The target was a DUF6455 domain-containing protein from Boseongicola.

Target sequence: MSTTSKTAHHEQLLERMATRNGADLDLARQSGLIDGTEIVEALVACMGCSDAGGCKSRLDRDVPGFPDYCRNVSMIQRVEALTH

Starting nanobody, numbered sequentially along the chain: QVQLVESGGGLVQPGGSLRLSCAASGFTIDYYVMAWFRQAPGKEREGVSWLSGDDGRPTYVDSVKDRFTISRHNANNTVYLQMNMLKPEDTAIYYCAALVDVVDGDGYYIDDYWGQGTQVTVSS

Folding the sequences together gives this model.
Amino acid sequence: MSTTSKTAHHEQLLERMATRNGADLDLARQSGLIDGTEIVEALVACMGCSDAGGCKSRLDRDVPGFPDYCRNVSMIQRVEALTH
Amino acid sequence: QVQLVESGGGLVQPGGSLRLSCAASGFTIDYYVMAWFRQAPGKEREGVSWLSGDDGRPTYVDSVKDRFTISRHNANNTVYLQMNMLKPEDTAIYYCAALVDVVDGDGYYIDDYWGQGTQVTVSS
């Protein structure tokens, strides 16, 4: 358990899901296409997700797309569109 | 020194109400995402409700929508969670959290601060 961040696992899941679907969140944040509030809210939504373990399993098995419970589909698709 | 202190928990009968408070010190809550999480015995901590860091727009998970109301009072540097129509499944330790992103040359990461929690028990 991290003493400086209880969110690091979900941060990695969020970035993996975004990258897998064509969105570079790091680039979008650093270039000002999205702001930090949007990323933090996406993380909080991910931490309220009903099946984070299932999310990791899909990513580890390279299952394409989004699980039906993912709350960040719209944000990720918007970032993908903005960067292409 | 950043500190979040929750209060207002307690024992309540089904259908009752409680109001939780989260008093922040060492920072102003205006630009943080302020959130309530809860953790029931044997379960993972889950988000319940949060306020956007810029405009204060509230969001609720479906299981509490229309029963819980999150608000902030910037003059008091405090966030509240009004919980109505409480059910036994709402029983949990409720945590206040403040989250913000930090950007450096390699990307971004999320900084998070947490209170110690306040117990809410809904039982006959």

All structures and outcomes here were computed, so they are predictions of binding rather than measurements.

Step 1 was S52R+D106G. The binder's S52, in CDR2, hydrogen-bonded to target E41, and D106, in CDR3, grazed D26 and Q30. The modelled interaction was essentially unchanged. R52 made a salt bridge with E41 and packed against T37, but the pair brought no net gain and was dropped.

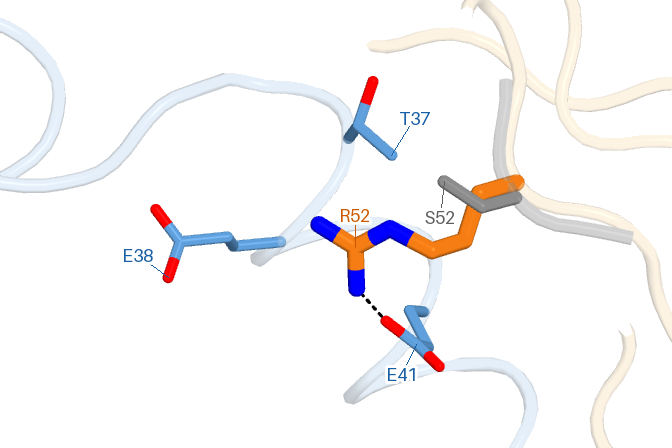
S52R near target T37, E38 and E41, with the old side chain gray, the new one orange and target residues blue. Only one of the repeated predictions is pictured each time, with dashes for its possible hydrogen bonds; the description keeps to bonds found in a majority of the models.

Step 2 tried D54S+D106V+G107T+I110V. D54 sat near the like-charged target D35, D106 and G107 skimmed D26 and Q30, and I110 packed against E11, V40 and L43. Predicted binding held level, and the starting design stayed. The charge clash disappeared and V106 gained a backbone hydrogen bond to Q30, while the shorter V110 lost E11, so small effects may have cancelled.

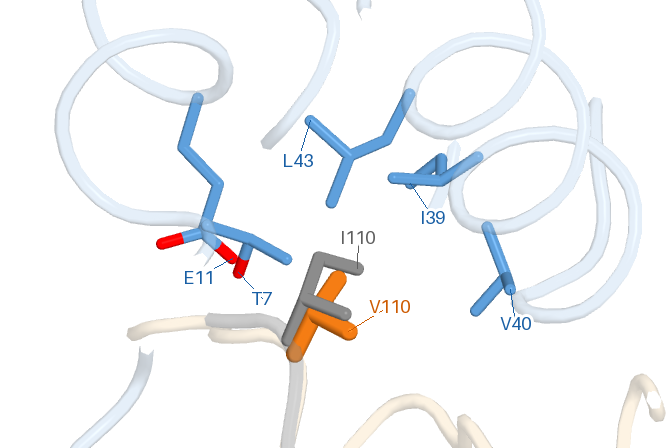
I110V with target E11, V40 and L43.

Step 3 made V100Y+D101Q+V103K+Y108M in CDR3. V100 brushed target V40, D101 paired with R29 and touched G36, V103 rested on R29, and Y108 covered L25, D26, R29 and I39. The modelled interaction hardly moved, and nothing was kept. Q101 packed against G36 and I39, K103 lost contact, and M108 made a backbone hydrogen bond with M1. The R29 salt bridge seemed dispensable.

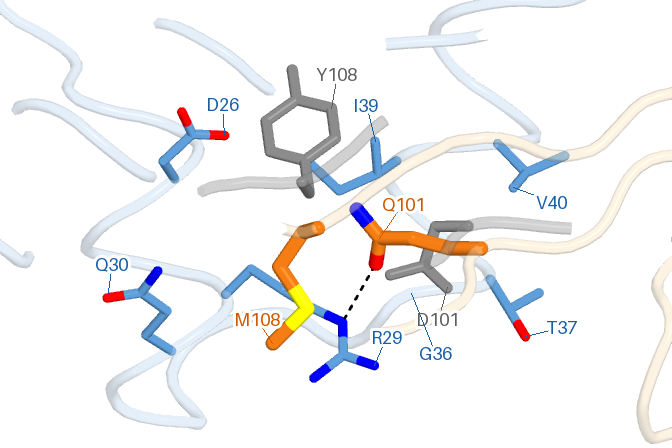
D101Q and Y108M with target D26, R29, G36 and I39.

Step 4 was D101L+D112E. D101 held its salt bridge to target R29, and D112, late in CDR3, lay against T7. The modelled interaction got much stronger, making this the best design so far. L101 packed against R29, G36 and I39, while the longer E112 hydrogen-bonded to S5, T7 and the K6 backbone. Leucine probably suited the greasy surface formed by I39, the small G36 and the stem of R29, though either edit could have contributed.

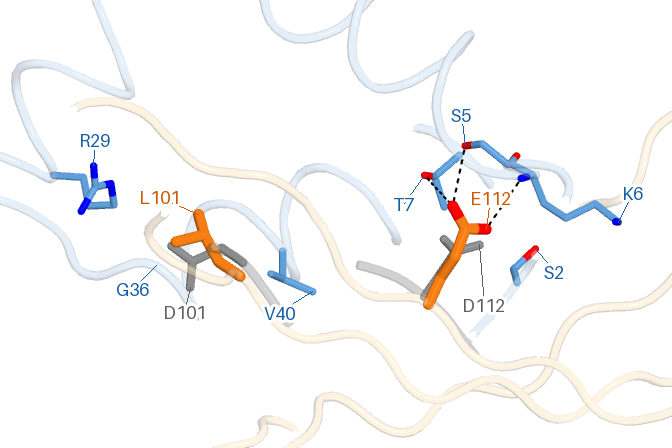
D112E and D101L with target S5, K6, T7, R29 and G36.

Step 5 combined R57A+L101D. R57, in CDR2, formed a salt bridge with target E41, and L101 covered R29, G36 and I39. Predicted binding became far weaker, so both were discarded. A57 touched nothing steadily, and D101 regained the R29 salt bridge but lost I39. Losing either the E41 pairing or the nonpolar packing could have been responsible.

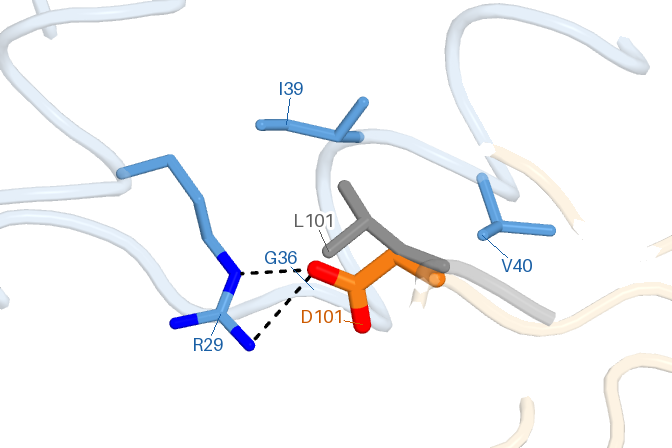
L101D with target R29, G36 and I39.

Step 6 tested D54G+L101I. D54 touched target T37 near D35, and L101 occupied the R29, G36 and I39 patch. There was no clear change in the modelled interaction, and the step 4 design stayed. G54 left the interface, I101 kept only G36, and I110 picked up V40. Another mid-sized aliphatic residue was apparently acceptable at 101.

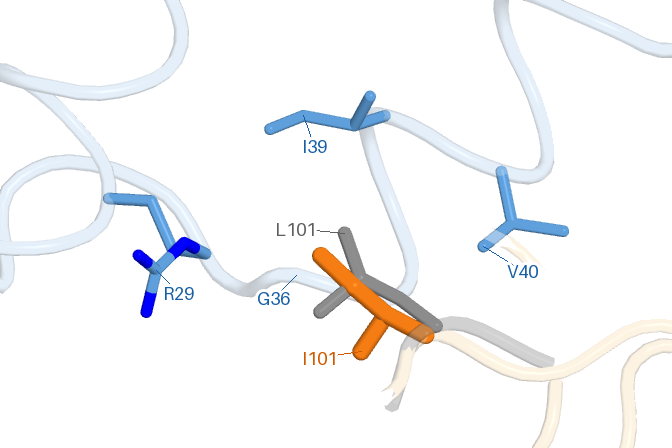
L101I with target R29, G36 and I39.

Step 7 was W50M+Y113V. W50, in CDR2, lay on target V44 and A45, while Y113 had no steady contact. Modelled binding stayed about the same, and neither edit was adopted. M50 packed against E41 and V44, suggesting that a long, flexible nonpolar chain could stand in for the ring.

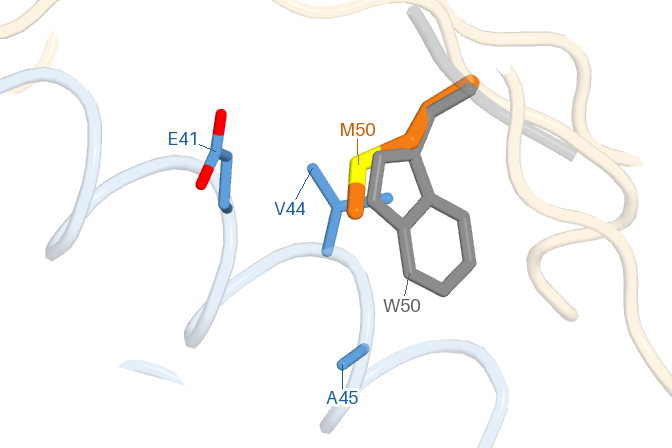
W50M with target E41, V44 and A45.

Step 8 introduced D54V+L101R+D111Q+Y113P. D54 lay by target D35 and T37, L101 on R29, G36 and I39, and the other two made no lasting contact. The modelled interaction weakened sharply, and the set was dropped. R101 lost I39 and put a positive charge beside R29, a plausible cause, although P113 might also have disturbed the loop's base.

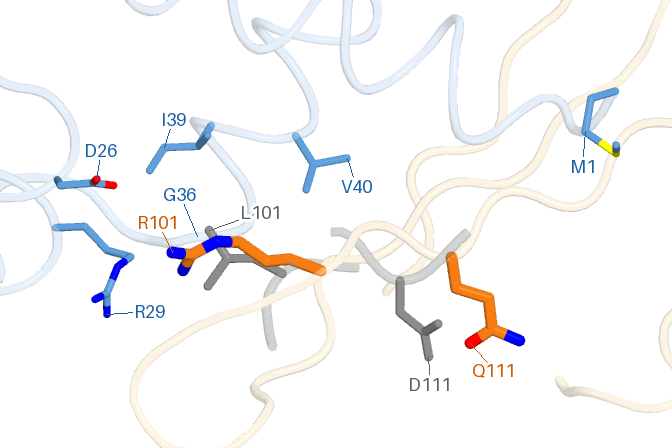
L101R and D111Q with target R29, G36 and I39.

Step 9 swapped two acids with D111E+E112D. D111 had no steady partner, and E112 bonded to target S5, K6 and T7. Predicted strength was much as before, so the step 4 design remained. D112 hydrogen-bonded to T4 instead and still touched T7. Either acid seemed to serve, pointing to L101 as the larger part of the step 4 gain.

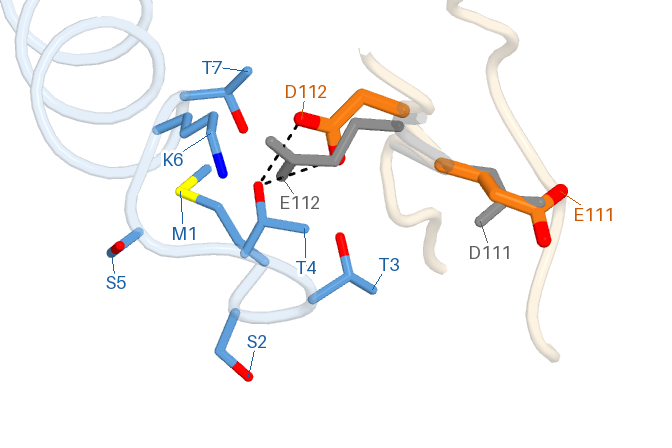
E112D and D111E with target residues M1 to T7.

Step 10 was W50Y+L99P. W50 rested on target V44 and A45, and L99, in CDR3, only grazed T7, V40 and V44. The modelled interaction came out far weaker, and the pair was dropped. Y50 touched E41 and V44, P99 met V40, and framework W114 lost target M47. Methionine had made the same contacts at 50 without penalty, so contacts alone did not explain the loss.

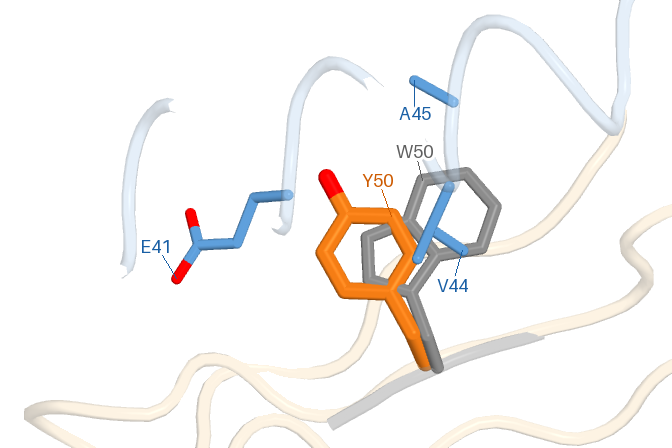
W50Y with target E41, V44 and A45.

Step 11 tried S52R+D104I. S52 hydrogen-bonded to target E41, and D104, in CDR3, had no steady contact. The modelled interaction got stronger, and this became the best design so far. R52 bridged both D35 and E41 and packed against T37, W50 gained a hydrogen bond to E41, and I104 stayed clear of the target. Arginine plausibly suited this acidic patch, but it had brought no gain in step 1, so the background or D104I may have mattered.

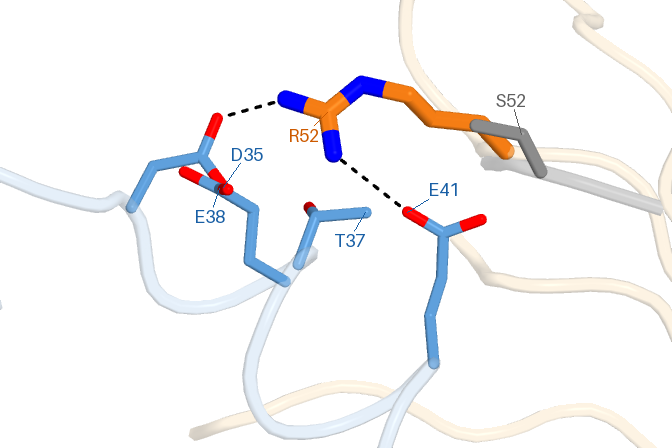
S52R with target D35, T37, E38 and E41.

Step 12 made D54W+T59Y+V103T+Y108W. D54 was near target D35, T59 brushed E41, V103 brushed R29, and Y108 lay on D26. Predicted binding weakened, and the edits were set aside. W54 packed against T37 and W108 hydrogen-bonded to D26, but the R52–D35 salt bridge and W50–E41 hydrogen bond disappeared. The added bulk may have unsettled CDR2.

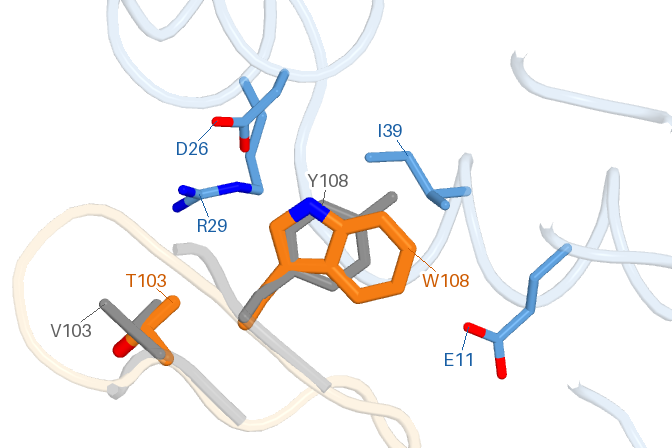
Y108W and V103T with target D26, R29 and I39.

Step 13 was G53A+D106G. G53, in CDR2, skimmed target T37, and D106 skimmed D26 and Q30. The modelled interaction was neither stronger nor weaker, and the step 11 design stayed. A53 made a backbone hydrogen bond to T37, and G106 remained peripheral, so both changes were probably too minor to matter.

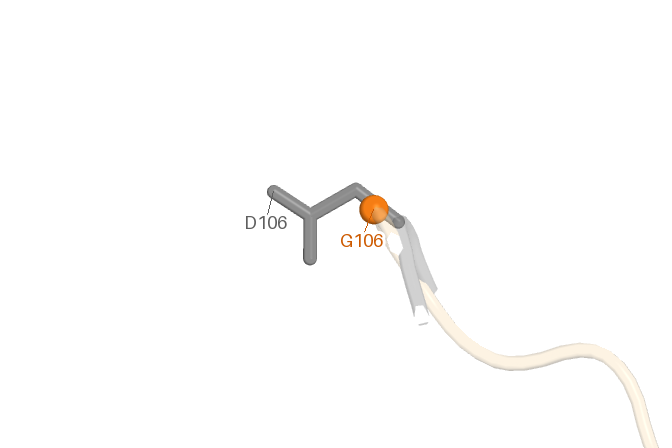
D106G, with no target residue close enough to be drawn.

Step 14 paired A35L+E112Y. The binder's A35, in CDR1, just reached target V44, and E112 bonded to S5, K6 and T7. Modelled binding fell steeply, and both were discarded. Y112 packed against T7 and M47 without those hydrogen bonds, while L35 met V44 and framework F37 lost it. Lost polar contacts, crowding or both could have been the cause.

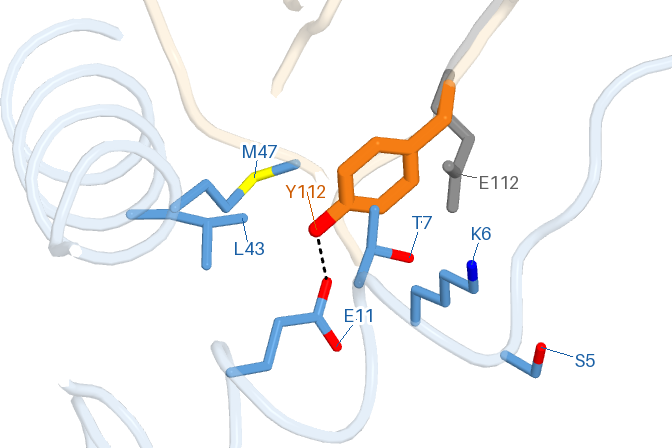
E112Y with target S5, K6, T7 and M47.

Step 15 combined D30S+G53A+L99P+D111E. D30, in CDR1, and D111 had no steady contact, G53 grazed target T37, and L99 lay on V40. The modelled interaction grew stronger, giving a new best design so far. A53 packed against T37 and P99 against V40, while W50 reached R71 and framework G47 made a backbone hydrogen bond with M47. R52 lost D35 and T37. The binder may have settled differently, though no single edit could be credited. Proline was evidently tolerable at 99, casting suspicion on W50Y in step 10.

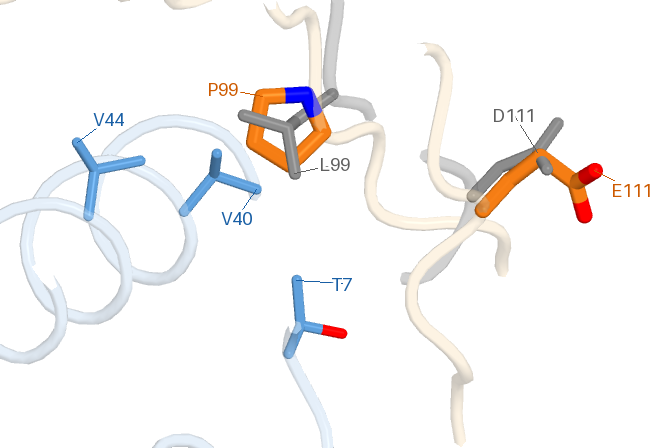
L99P and D111E with target T7, V40 and V44.

Step 16 was A53Q+L101F. A53 touched target T37, and L101 sat on R29, G36 and I39. The predicted interaction was much weaker, and neither was kept. Q53 still touched T37 and F101 added V40, but Y108 lost I39 and W50 lost E41. The larger side chains may have pushed their neighbours away.

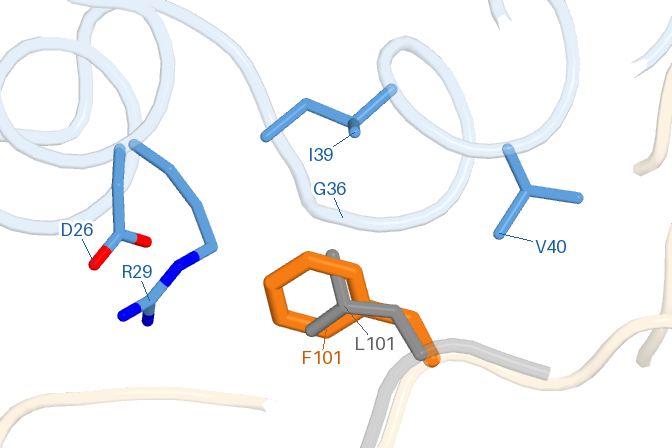
L101F with target R29, G36, I39 and V40.

Step 17 tested W50V+L101A+D106N+Y108F. W50 covered target E41, V44, A45 and R71, L101 covered R29, G36 and I39, D106 made a backbone hydrogen bond to Q30, and Y108 touched D26 and I39. Modelled binding became far weaker, and the set was dropped. No reliable binding arrangement emerged, perhaps because two central nonpolar residues had shrunk at once.

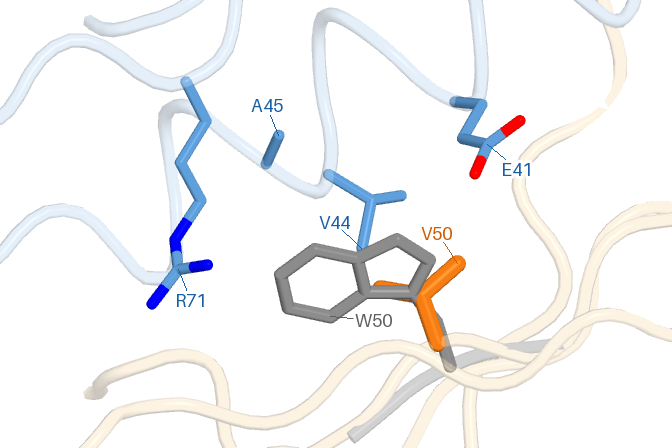
W50V, laid onto the earlier design's pose, with target E41, V44, A45 and R71.

Step 18 was P99D+Y108Q. P99 packed against target V40, and Y108 against D26 and I39. The modelled interaction weakened greatly, and the pair was discarded. The binder could not be placed with confidence. A charge against V40 and a polar group beside I39 were both plausible costs.

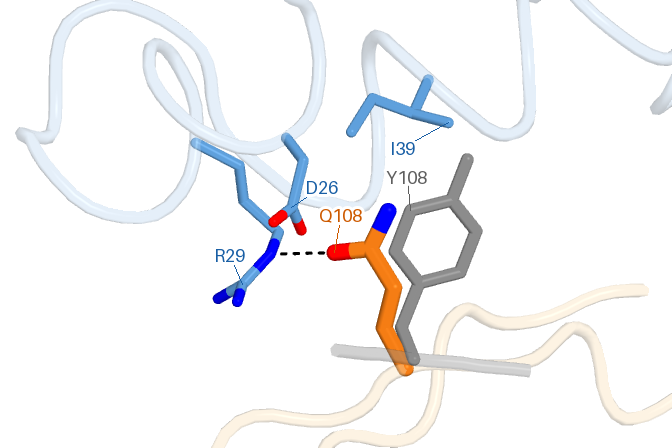
Y108Q with target D26, R29 and I39.

The best design overall came from step 15 and carried D30S+S52R+G53A+L99P+D101L+D104I+D111E+D112E. Its predicted interface was confident, and its modelled interaction was far stronger than at the start.

Final sequence: QVQLVESGGGLVQPGGSLRLSCAASGFTISYYVMAWFRQAPGKEREGVSWLRADDGRPTYVDSVKDRFTISRHNANNTVYLQMNMLKPEDTAIYYCAAPVLVVIGDGYYIEEYWGQGTQVTVSS

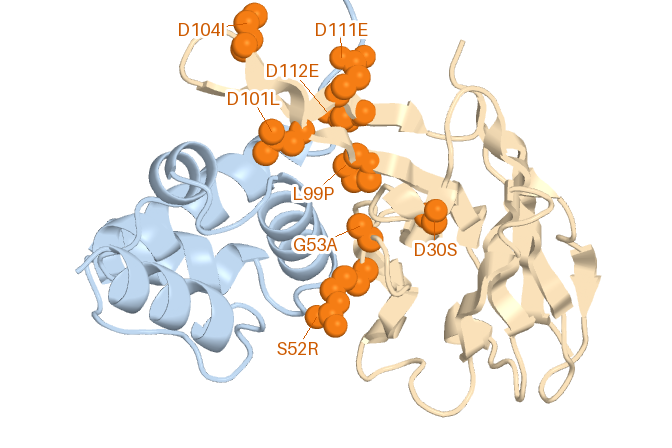
The whole final complex, with the target pale blue, the binder pale orange and side chains that differ from the start as orange spheres.

The predictions favored nonpolar cover over the target surface running from G36 to M47. The clearest preference was for a mid-sized aliphatic residue at binder position 101, leucine or isoleucine, beside target R29, G36 and I39. Tryptophan or methionine suited position 50 over V44, and proline or leucine suited 99 near V40. The binder's V33, F37, Y108 and I110 completed this cover.

Around it, the predictions favored an acid at binder position 112 to hydrogen-bond with the target's N-terminal segment, arginines at 52 and 57 facing E41, and a small residue at 53 beside T37. Positions 54 and 106 were comparatively tolerant. The choices to avoid, each seen only alongside other edits, were charged, aromatic or very small residues at 101, tyrosine or valine at 50, aspartate at 99, glutamine at 108, tyrosine at 112 and added bulk at 35 or 53.